# Recognition of formylmethanofuran dehydrogenase subunit G by an antibody Fv

A helical tryptophan is the most distinctive residue of this site on subunit G of tungsten-containing formylmethanofuran dehydrogenase 2, from Euryarchaeota. The starting antibody Fv surrounds it with side chains from both variable domains.

Target: MVKIVIHEERCHGCGNCVIACPVNACNSPNVWGGKGPEDGEDVVIKVVNGTVSVINEDLCEACMTCELACPVDAIEIKT

Starting Fv: VH: QVQLQESGPGLVKPSQTLSLTCSFSGFSSLTNYYGPGWIRQPSGKGLEWLAYIFGNGDNYYNPSLKSRLTISKDTSKNQVSLKITSVTAADTAVYFCARDRFPAFGYWGQGTLVTVSS VL: DIQMTQSTSSLSASVGDRVTITCRASQRIEYFLAWYQQKPGKAVKLLIYYIKILQSGVPSRFSGSGSGTDYTLTISSLQQEDFATYFCQQSLILPPTFGQGTKLEIK

Computed backbone of the complex, before any changes:
Amino acid sequence: MVKIVIHEERCHGCGNCVIACPVNACNSPNVWGGKGPEDGEDVVIKVVNGTVSVINEDLCEACMTCELACPVDAIEIKT
Amino acid sequence: QVQLQESGPGLVKPSQTLSLTCSFSGFSSLTNYYGPGWIRQPSGKGLEWLAYIFGNGDNYYNPSLKSRLTISKDTSKNQVSLKITSVTAADTAVYFCARDRFPAFGYWGQGTLVTVSS
Amino acid sequence: DIQMTQSTSSLSASVGDRVTITCRASQRIEYFLAWYQQKPGKAVKLLIYYIKILQSGVPSRFSGSGSGTDYTLTISSLQQEDFATYFCQQSLILPPTFGQGTKLEIK
């Protein structure tokens, strides 16, 4: 199944991966405006306390866009 | 193969409603829920984004046109429609649908010309 | 709205030339900058997304770079099929906005 690996030591919370995730954008109207998702929304990943966190791993569709959007290789999708 | 095709009326009279349809195929089932969006290009001018639809039915519109735009989806037909109310000559353009590679537009249709004229 | 400006509307070049097309945003944009190619009678084609990543099927002679407000598309050795109009696009801030285009013509 899909496993989302976060290398927190590399992540600086830029939010690129959150915005690039189409499941996030589908389920959170703020995402495609460059704003973070709100609490309680069905998102895959979210910036929490300055680093990206996995919220709903089961919603990930393994499209890999988050890896492509990360400038520091802090997020990895394993299938 | 990935395909998108716009269908439109060709000619519309001022004050009427312009209706456009985007038919799409060849995308994976997941990506069928993310878009398409609509972009237009008046003759000799730049590209203007109009609207985007997500599989959950949430819709985004260009704020400058929002009061006149409606985007909708018919999942049984793999079609997305755009309506523009109260058209004027300023709405004369080639209309494109496009999707994939969110938030960029990875695949585009060929476009359909709509002329608004009496 | 974020204005995307392509200061050169038309550029003449010969086959084999290295060509650079520029795009400037009215404020800093993040990573979500794309480049498109448009030819008369053909579908618009995505070339590059996320500043520098090539879309599948795009030749390696195309490359993208930039940061902050200034972005470039480079064609390292121009081919006959590359004569077209090129647009940049940002999608960080709604609405997504496009540059007005740079037409690349045969010298």

That tryptophan, Trp32, meets heavy-chain Trp49, Tyr52, Phe54, Tyr60, Phe102 and Pro103, together with the light chain's CDR-L3 loop. Other light-chain residues cover a hydrophobic patch formed by target Ile19, Ala20, Leu68 and Ala69. Numbering is sequential along each chain rather than by an antibody scheme.

All structures and binding effects here are computed, not measured. Each mutant is made from, and compared with, the current lead, initially the starting Fv.

## 1. Heavy-chain D58Q

D58Q is computed to be favorable, and this mutant becomes the current lead. Asp58 in CDR-H2 only grazes target Cys26, whereas the longer, neutral glutamine rests against both Cys26 and Pro29, which may explain the gain. Nearby, heavy-chain Tyr60 gives up its packing against target Pro29 and gains a hydrogen bond to the backbone of target Ser28.

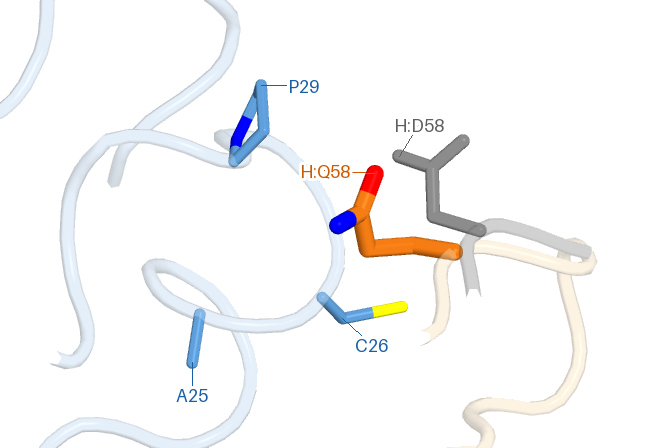
Heavy-chain D58Q, with the old side chain in gray, the new one in orange, and target Ala25, Cys26 and Pro29 in blue. Dashes in these pictures mark polar contacts in a single prediction; some don't hold up in repeat predictions, and the text doesn't count them.

## 2. Heavy-chain P103R

With P103R, predicted affinity decreases sharply. Like the proline in CDR-H3, arginine contacts target Trp32, and it adds hydrogen bonds to the target backbone at Ile19, Val31 and Trp32. However, the Fv shifts, and heavy-chain Tyr33 leaves target Val23, Cys26 and Glu61. In this background, the new bonds apparently do not repay the rearrangement.

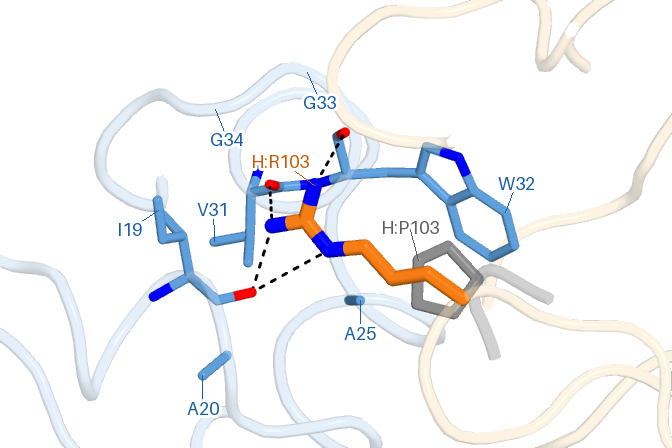
Heavy-chain P103R near target Ile19, Val31 and Trp32, with the earlier Fv superimposed on the new pose.

## 3. Heavy-chain N56F and light-chain F32I

The pair N56F and F32I is disfavored by the calculation. Heavy-chain Asn56 hydrogen-bonds to the backbone of target Cys26, which a phenyl ring cannot do. Light-chain Phe32 spans target Asn16, Ile19 and Ala20, while the smaller isoleucine reaches only Ile19. Either loss could be responsible.

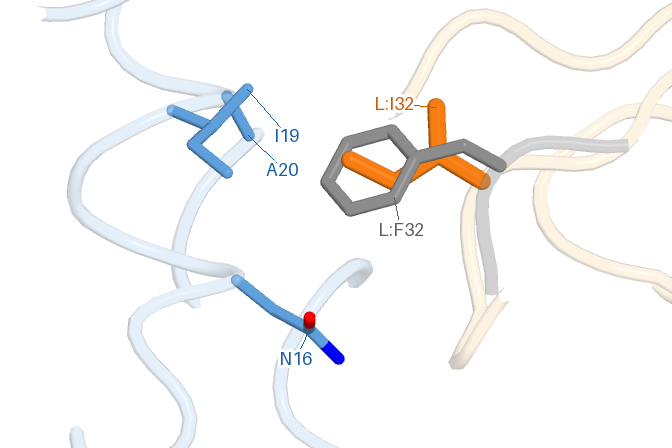
Light-chain F32I beside target Asn16, Ile19 and Ala20.

## 4. Heavy-chain Y34L, F54I, Y60F and F102L

Together, these mutations are computed to be strongly unfavorable. The original rings cover target Ala20, Pro22, Ala25, Cys26 and Trp32, and heavy-chain Tyr60 also hydrogen-bonds to the target backbone. The mutant cannot be placed reliably on the target. Loss of aromatic surface and of that hydroxyl is a plausible cause, but no mutation can be singled out.

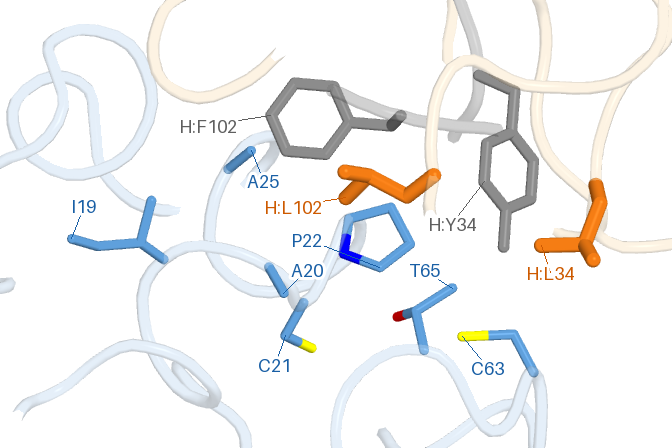
Heavy-chain F102L and Y34L, with target residues including Ala20, Pro22 and Ala25.

## 5. Heavy-chain F102Y and light-chain I93E

Predicted affinity increases with F102Y and I93E, and both enter the current lead. Heavy-chain Tyr102 preserves the ring's contacts with target Ala20, Pro22, Ala25 and Trp32, adds Cys21, and hydrogen-bonds to the Ile19 backbone. Light-chain residue 93 has no persistent target contact in either form. The added hydroxyl is therefore the likelier contributor, although it is not tested alone.

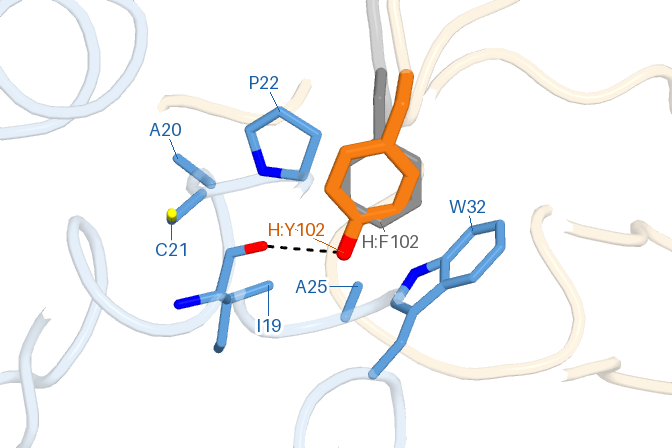
Heavy-chain F102Y among target Ile19, Ala20, Cys21, Pro22, Ala25 and Trp32.

## 6. Heavy-chain D100E and P103R

Combining D100E with P103R is strongly disfavored by the calculation. In the current lead, heavy-chain Pro103 lies against target Trp32, while heavy-chain Asp100 makes no lasting contact. No dependable binding geometry emerges for the mutant, so contacts cannot explain the result.

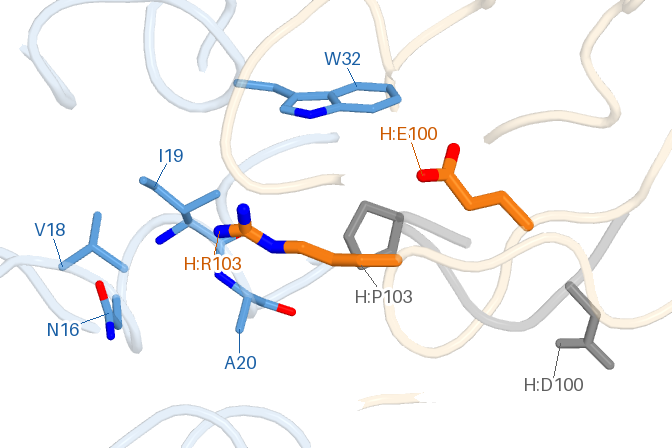
Heavy-chain P103R and D100E, superimposed on the earlier pose, near target Asn16, Ile19 and Trp32.

## 7. Heavy-chain Y34N

Y34N brings a large decrease in predicted affinity. Tyr34 in CDR-H1 only brushes target Pro22 and Cys63, and the asparagine settles against Cys26 instead. The Fv moves, bringing heavy-chain Phe54 onto target Pro29 and Trp32 but pulling heavy-chain Tyr33 off target Pro22, Val23 and Glu61. A residue with little direct contact may thus still help set the binding orientation.

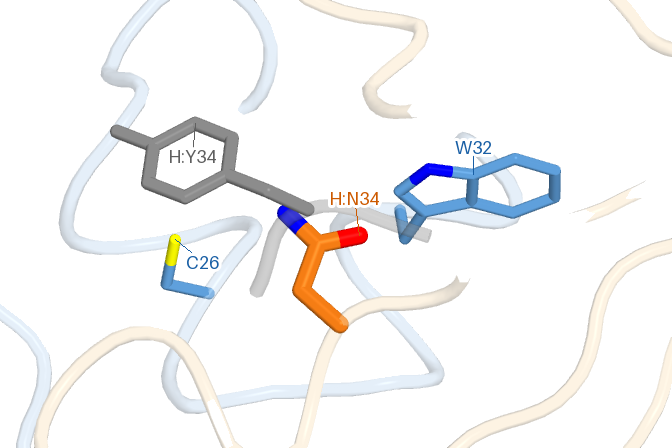
Heavy-chain Y34N with target Cys26 and Trp32, the earlier Fv overlaid on the new pose.

## 8. Heavy-chain N32R, Y33H and Y102R, and light-chain Y50W

This set is computed to be highly unfavorable. In the heavy chain, neither Arg32 nor His33 holds a target contact, so the broad packing of Tyr33 is gone. Heavy-chain Arg102 keeps the backbone bond to target Ile19 but leaves Ala20, Cys21 and Pro22. Light-chain Trp50 adds contact with target Ala20, yet the Fv repositions and heavy-chain Asn56 loses its bond to target Cys26. The combined losses seem to outweigh the gains.

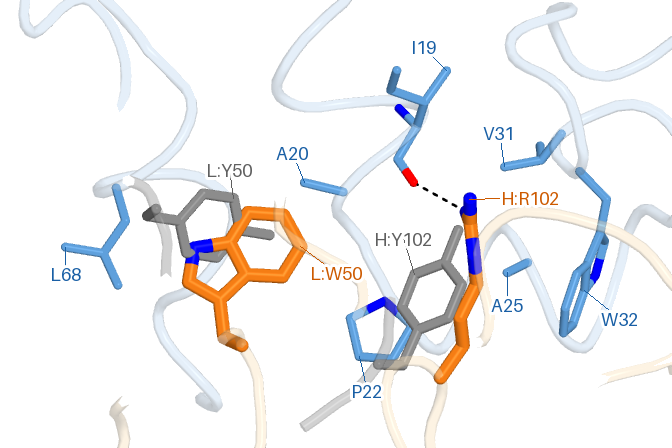
Heavy-chain Y102R and light-chain Y50W, with target residues including Ile19, Ala20, Trp32 and Leu68.

## 9. Heavy-chain N32E and Y33L, and light-chain Y49N and Y50N

Predicted affinity decreases with these mutations. Heavy-chain Leu33 retains target Cys26 and Glu61 but not Pro22 or Val23. Light-chain Tyr50 covers target Thr65, Leu68 and Ala69, whereas asparagine merely skims Leu68. The other mutations remove only marginal contacts. Smaller side chains probably leave these largely nonpolar surfaces less well covered.

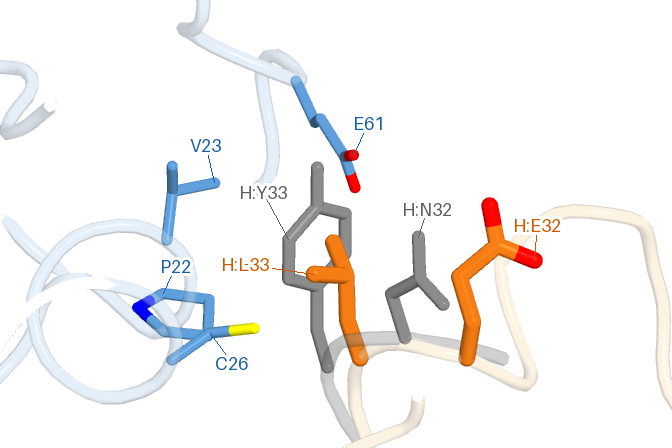
Heavy-chain Y33L and N32E near target Pro22, Val23, Cys26 and Glu61.

## 10. Heavy-chain A104S and light-chain Y31I

A104S with Y31I is computed to be about neutral, and the current lead stands. Heavy-chain residue 104 has no regular target contact before or after. Light-chain residue 31 keeps target Ala69 and exchanges Pro71 for Asn16, suggesting that a ring is dispensable here.

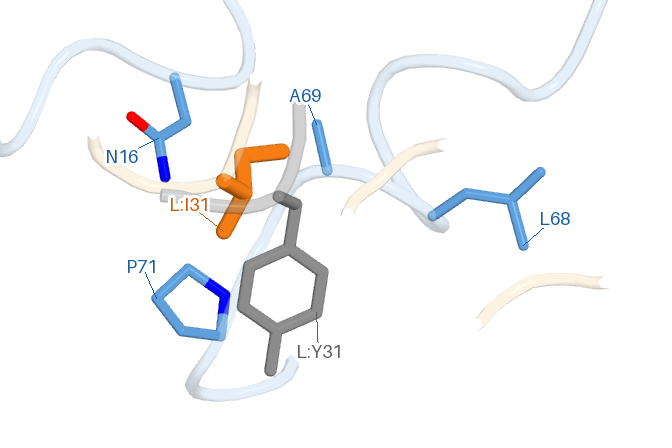
Light-chain Y31I beside target Asn16, Leu68, Ala69 and Pro71.

## 11. Heavy-chain Y34N, Q58R and P103R, and light-chain Y31I

This combination is strongly favored by the calculation and becomes the current lead. Heavy-chain Arg58 keeps glutamine's contact with target Pro29 and adds a hydrogen bond to Asn30 and a salt bridge to Glu38. Heavy-chain Asn34, replacing a loosely engaged tyrosine, bonds to the backbone of target Cys26. Where proline offered only packing, heavy-chain Arg103 bonds to the backbone of target Val31 and Trp32 and lies against Ile19. Light-chain Ile31 covers target Leu68 and Ala69.

The Fv shifts, again at the expense of heavy-chain Tyr33 contacts. Y34N and P103R are each strongly disfavored alone, so the mutations appear to cooperate, perhaps by supporting the same new orientation. Q58R is not tested separately, and its share is unknown.

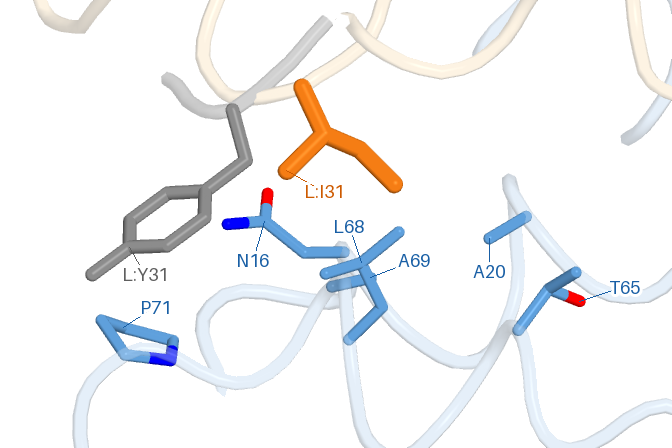
Light-chain Y31I with target residues including Thr65, Leu68 and Ala69.

## 12. Heavy-chain Y102M and light-chain I31M

Predicted affinity decreases greatly with Y102M and I31M. In the new orientation, heavy-chain Tyr102 lies across target Pro22, Cys63 and Thr65, and methionine keeps only Pro22. Light-chain Met31 retains target Leu68 and Ala69 and adds Ala20. The missing ring is a likely cause, though the flexibility of either methionine may also carry a cost.

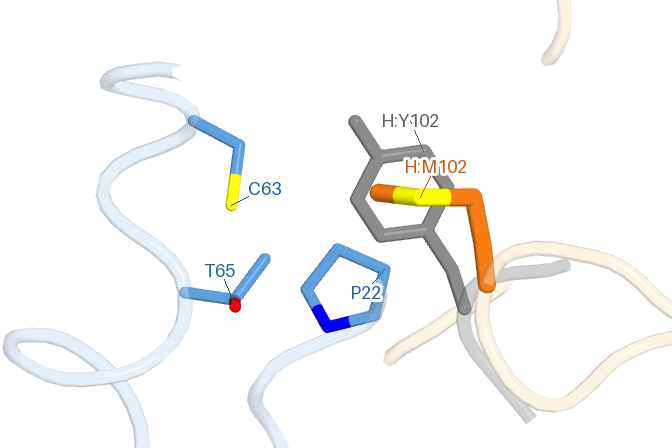
Heavy-chain Y102M beside target Pro22, Cys63 and Thr65.

## 13. Heavy-chain Y52M, F54L and R58Q, and light-chain E30M

These mutations are computed to be very unfavorable. Each replacement keeps its packing partners, but polar bonds disappear. Heavy-chain Gln58 lacks arginine's links to target Asn30 and Glu38, light-chain Met30 loses the hydrogen bond to target Asn16, and heavy-chain Asn34 releases the backbone of target Cys26. Removing rings beside target Trp32 may add to the penalty.

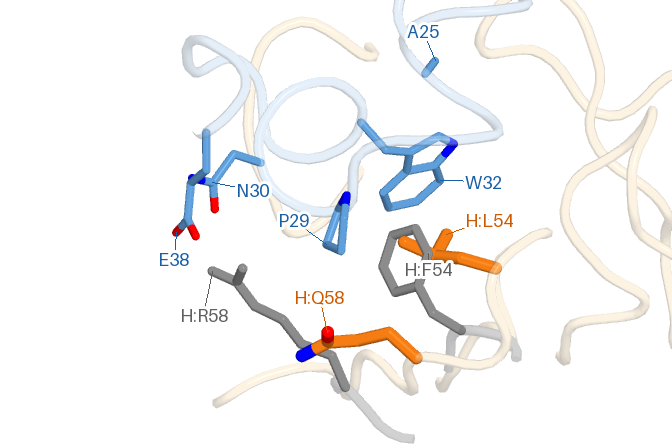
Heavy-chain R58Q and F54L with target Ala25, Pro29, Asn30, Trp32 and Glu38.

## 14. Heavy-chain R58F and R103Y, and light-chain E30L and L94I

The calculation strongly disfavors this set. It removes the heavy-chain arginines that engage target Glu38 and the Val31 and Trp32 backbone, along with the light-chain glutamate that bonds to target Asn16. Those losses may matter, but the mutant's placement is too uncertain for new contacts to be assigned.

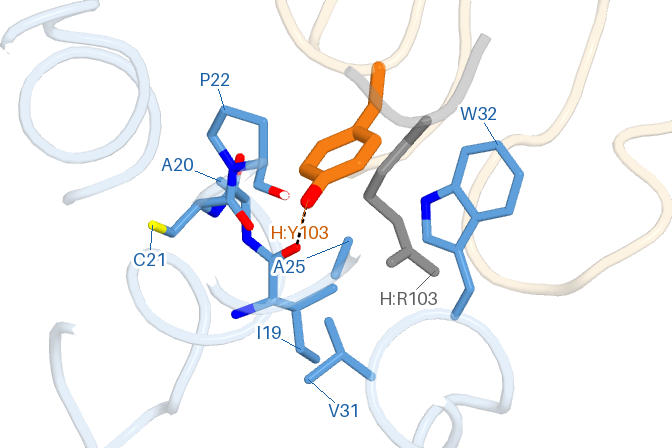
Heavy-chain R103Y with target residues including Ile19, Val31 and Trp32.

## 15. Heavy-chain Y52L and D100M, and light-chain E30S and I31G

With these mutations, predicted affinity decreases steeply. In the current lead, heavy-chain Tyr52 and Asp100 both touch target Trp32, the aspartate through a hydrogen bond as well. Light-chain Glu30 and Ile31 engage target Asn16, Leu68 and Ala69. The mutant yields no trustworthy complex, possibly because both regions are disturbed at once.

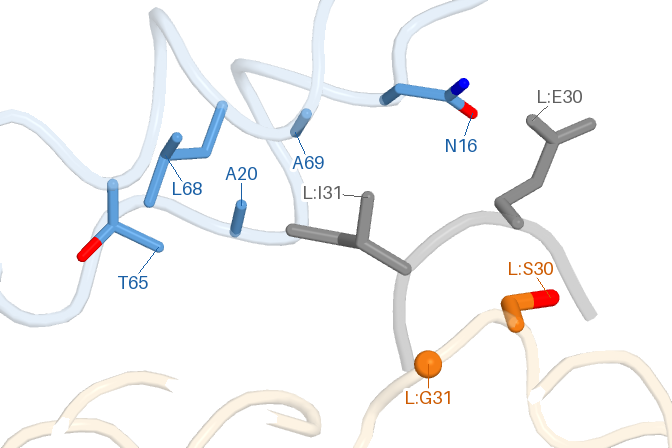
Light-chain I31G and E30S near target Asn16, Leu68 and Ala69.

## The resulting design

Mutant 11 is the best design overall, with a confidently modelled interface and predicted affinity far above that of the starting Fv. It carries heavy-chain Y34N, D58R, F102Y and P103R, and light-chain Y31I and I93E.

Final Fv: VH: QVQLQESGPGLVKPSQTLSLTCSFSGFSSLTNYNGPGWIRQPSGKGLEWLAYIFGNGRNYYNPSLKSRLTISKDTSKNQVSLKITSVTAADTAVYFCARDRYRAFGYWGQGTLVTVSS VL: DIQMTQSTSSLSASVGDRVTITCRASQRIEIFLAWYQQKPGKAVKLLIYYIKILQSGVPSRFSGSGSGTDYTLTISSLQQEDFATYFCQQSLELPPTFGQGTKLEIK

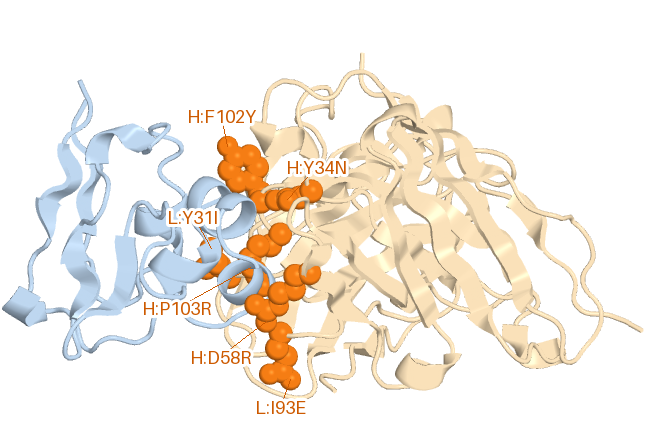
The final complex, with the target in pale blue, the Fv in pale orange, and side chains that differ from the start as orange spheres.

The predictions favor an aromatic enclosure for target Trp32, formed by heavy-chain Trp49, Tyr52, Phe54 and Tyr60 and supplemented by heavy-chain Asp100 and light-chain Leu94. They also favor tyrosine at heavy-chain 102, over target Pro22. The target patch of Ile19, Ala20, Leu68 and Ala69 is best served by rings at light-chain 32 and 50, while isoleucine suffices at light-chain 31.

Around this packing, the favored polar groups act as a set: heavy-chain Asn34 and Arg103 for the target backbone, heavy-chain Arg58 for target Asn30 and Glu38, and light-chain Glu30 for target Asn16. The calculations argue against combinations that shrink the contact rings or make these polar groups hydrophobic, and against introducing heavy-chain Asn34 or Arg103 without the accompanying mutations.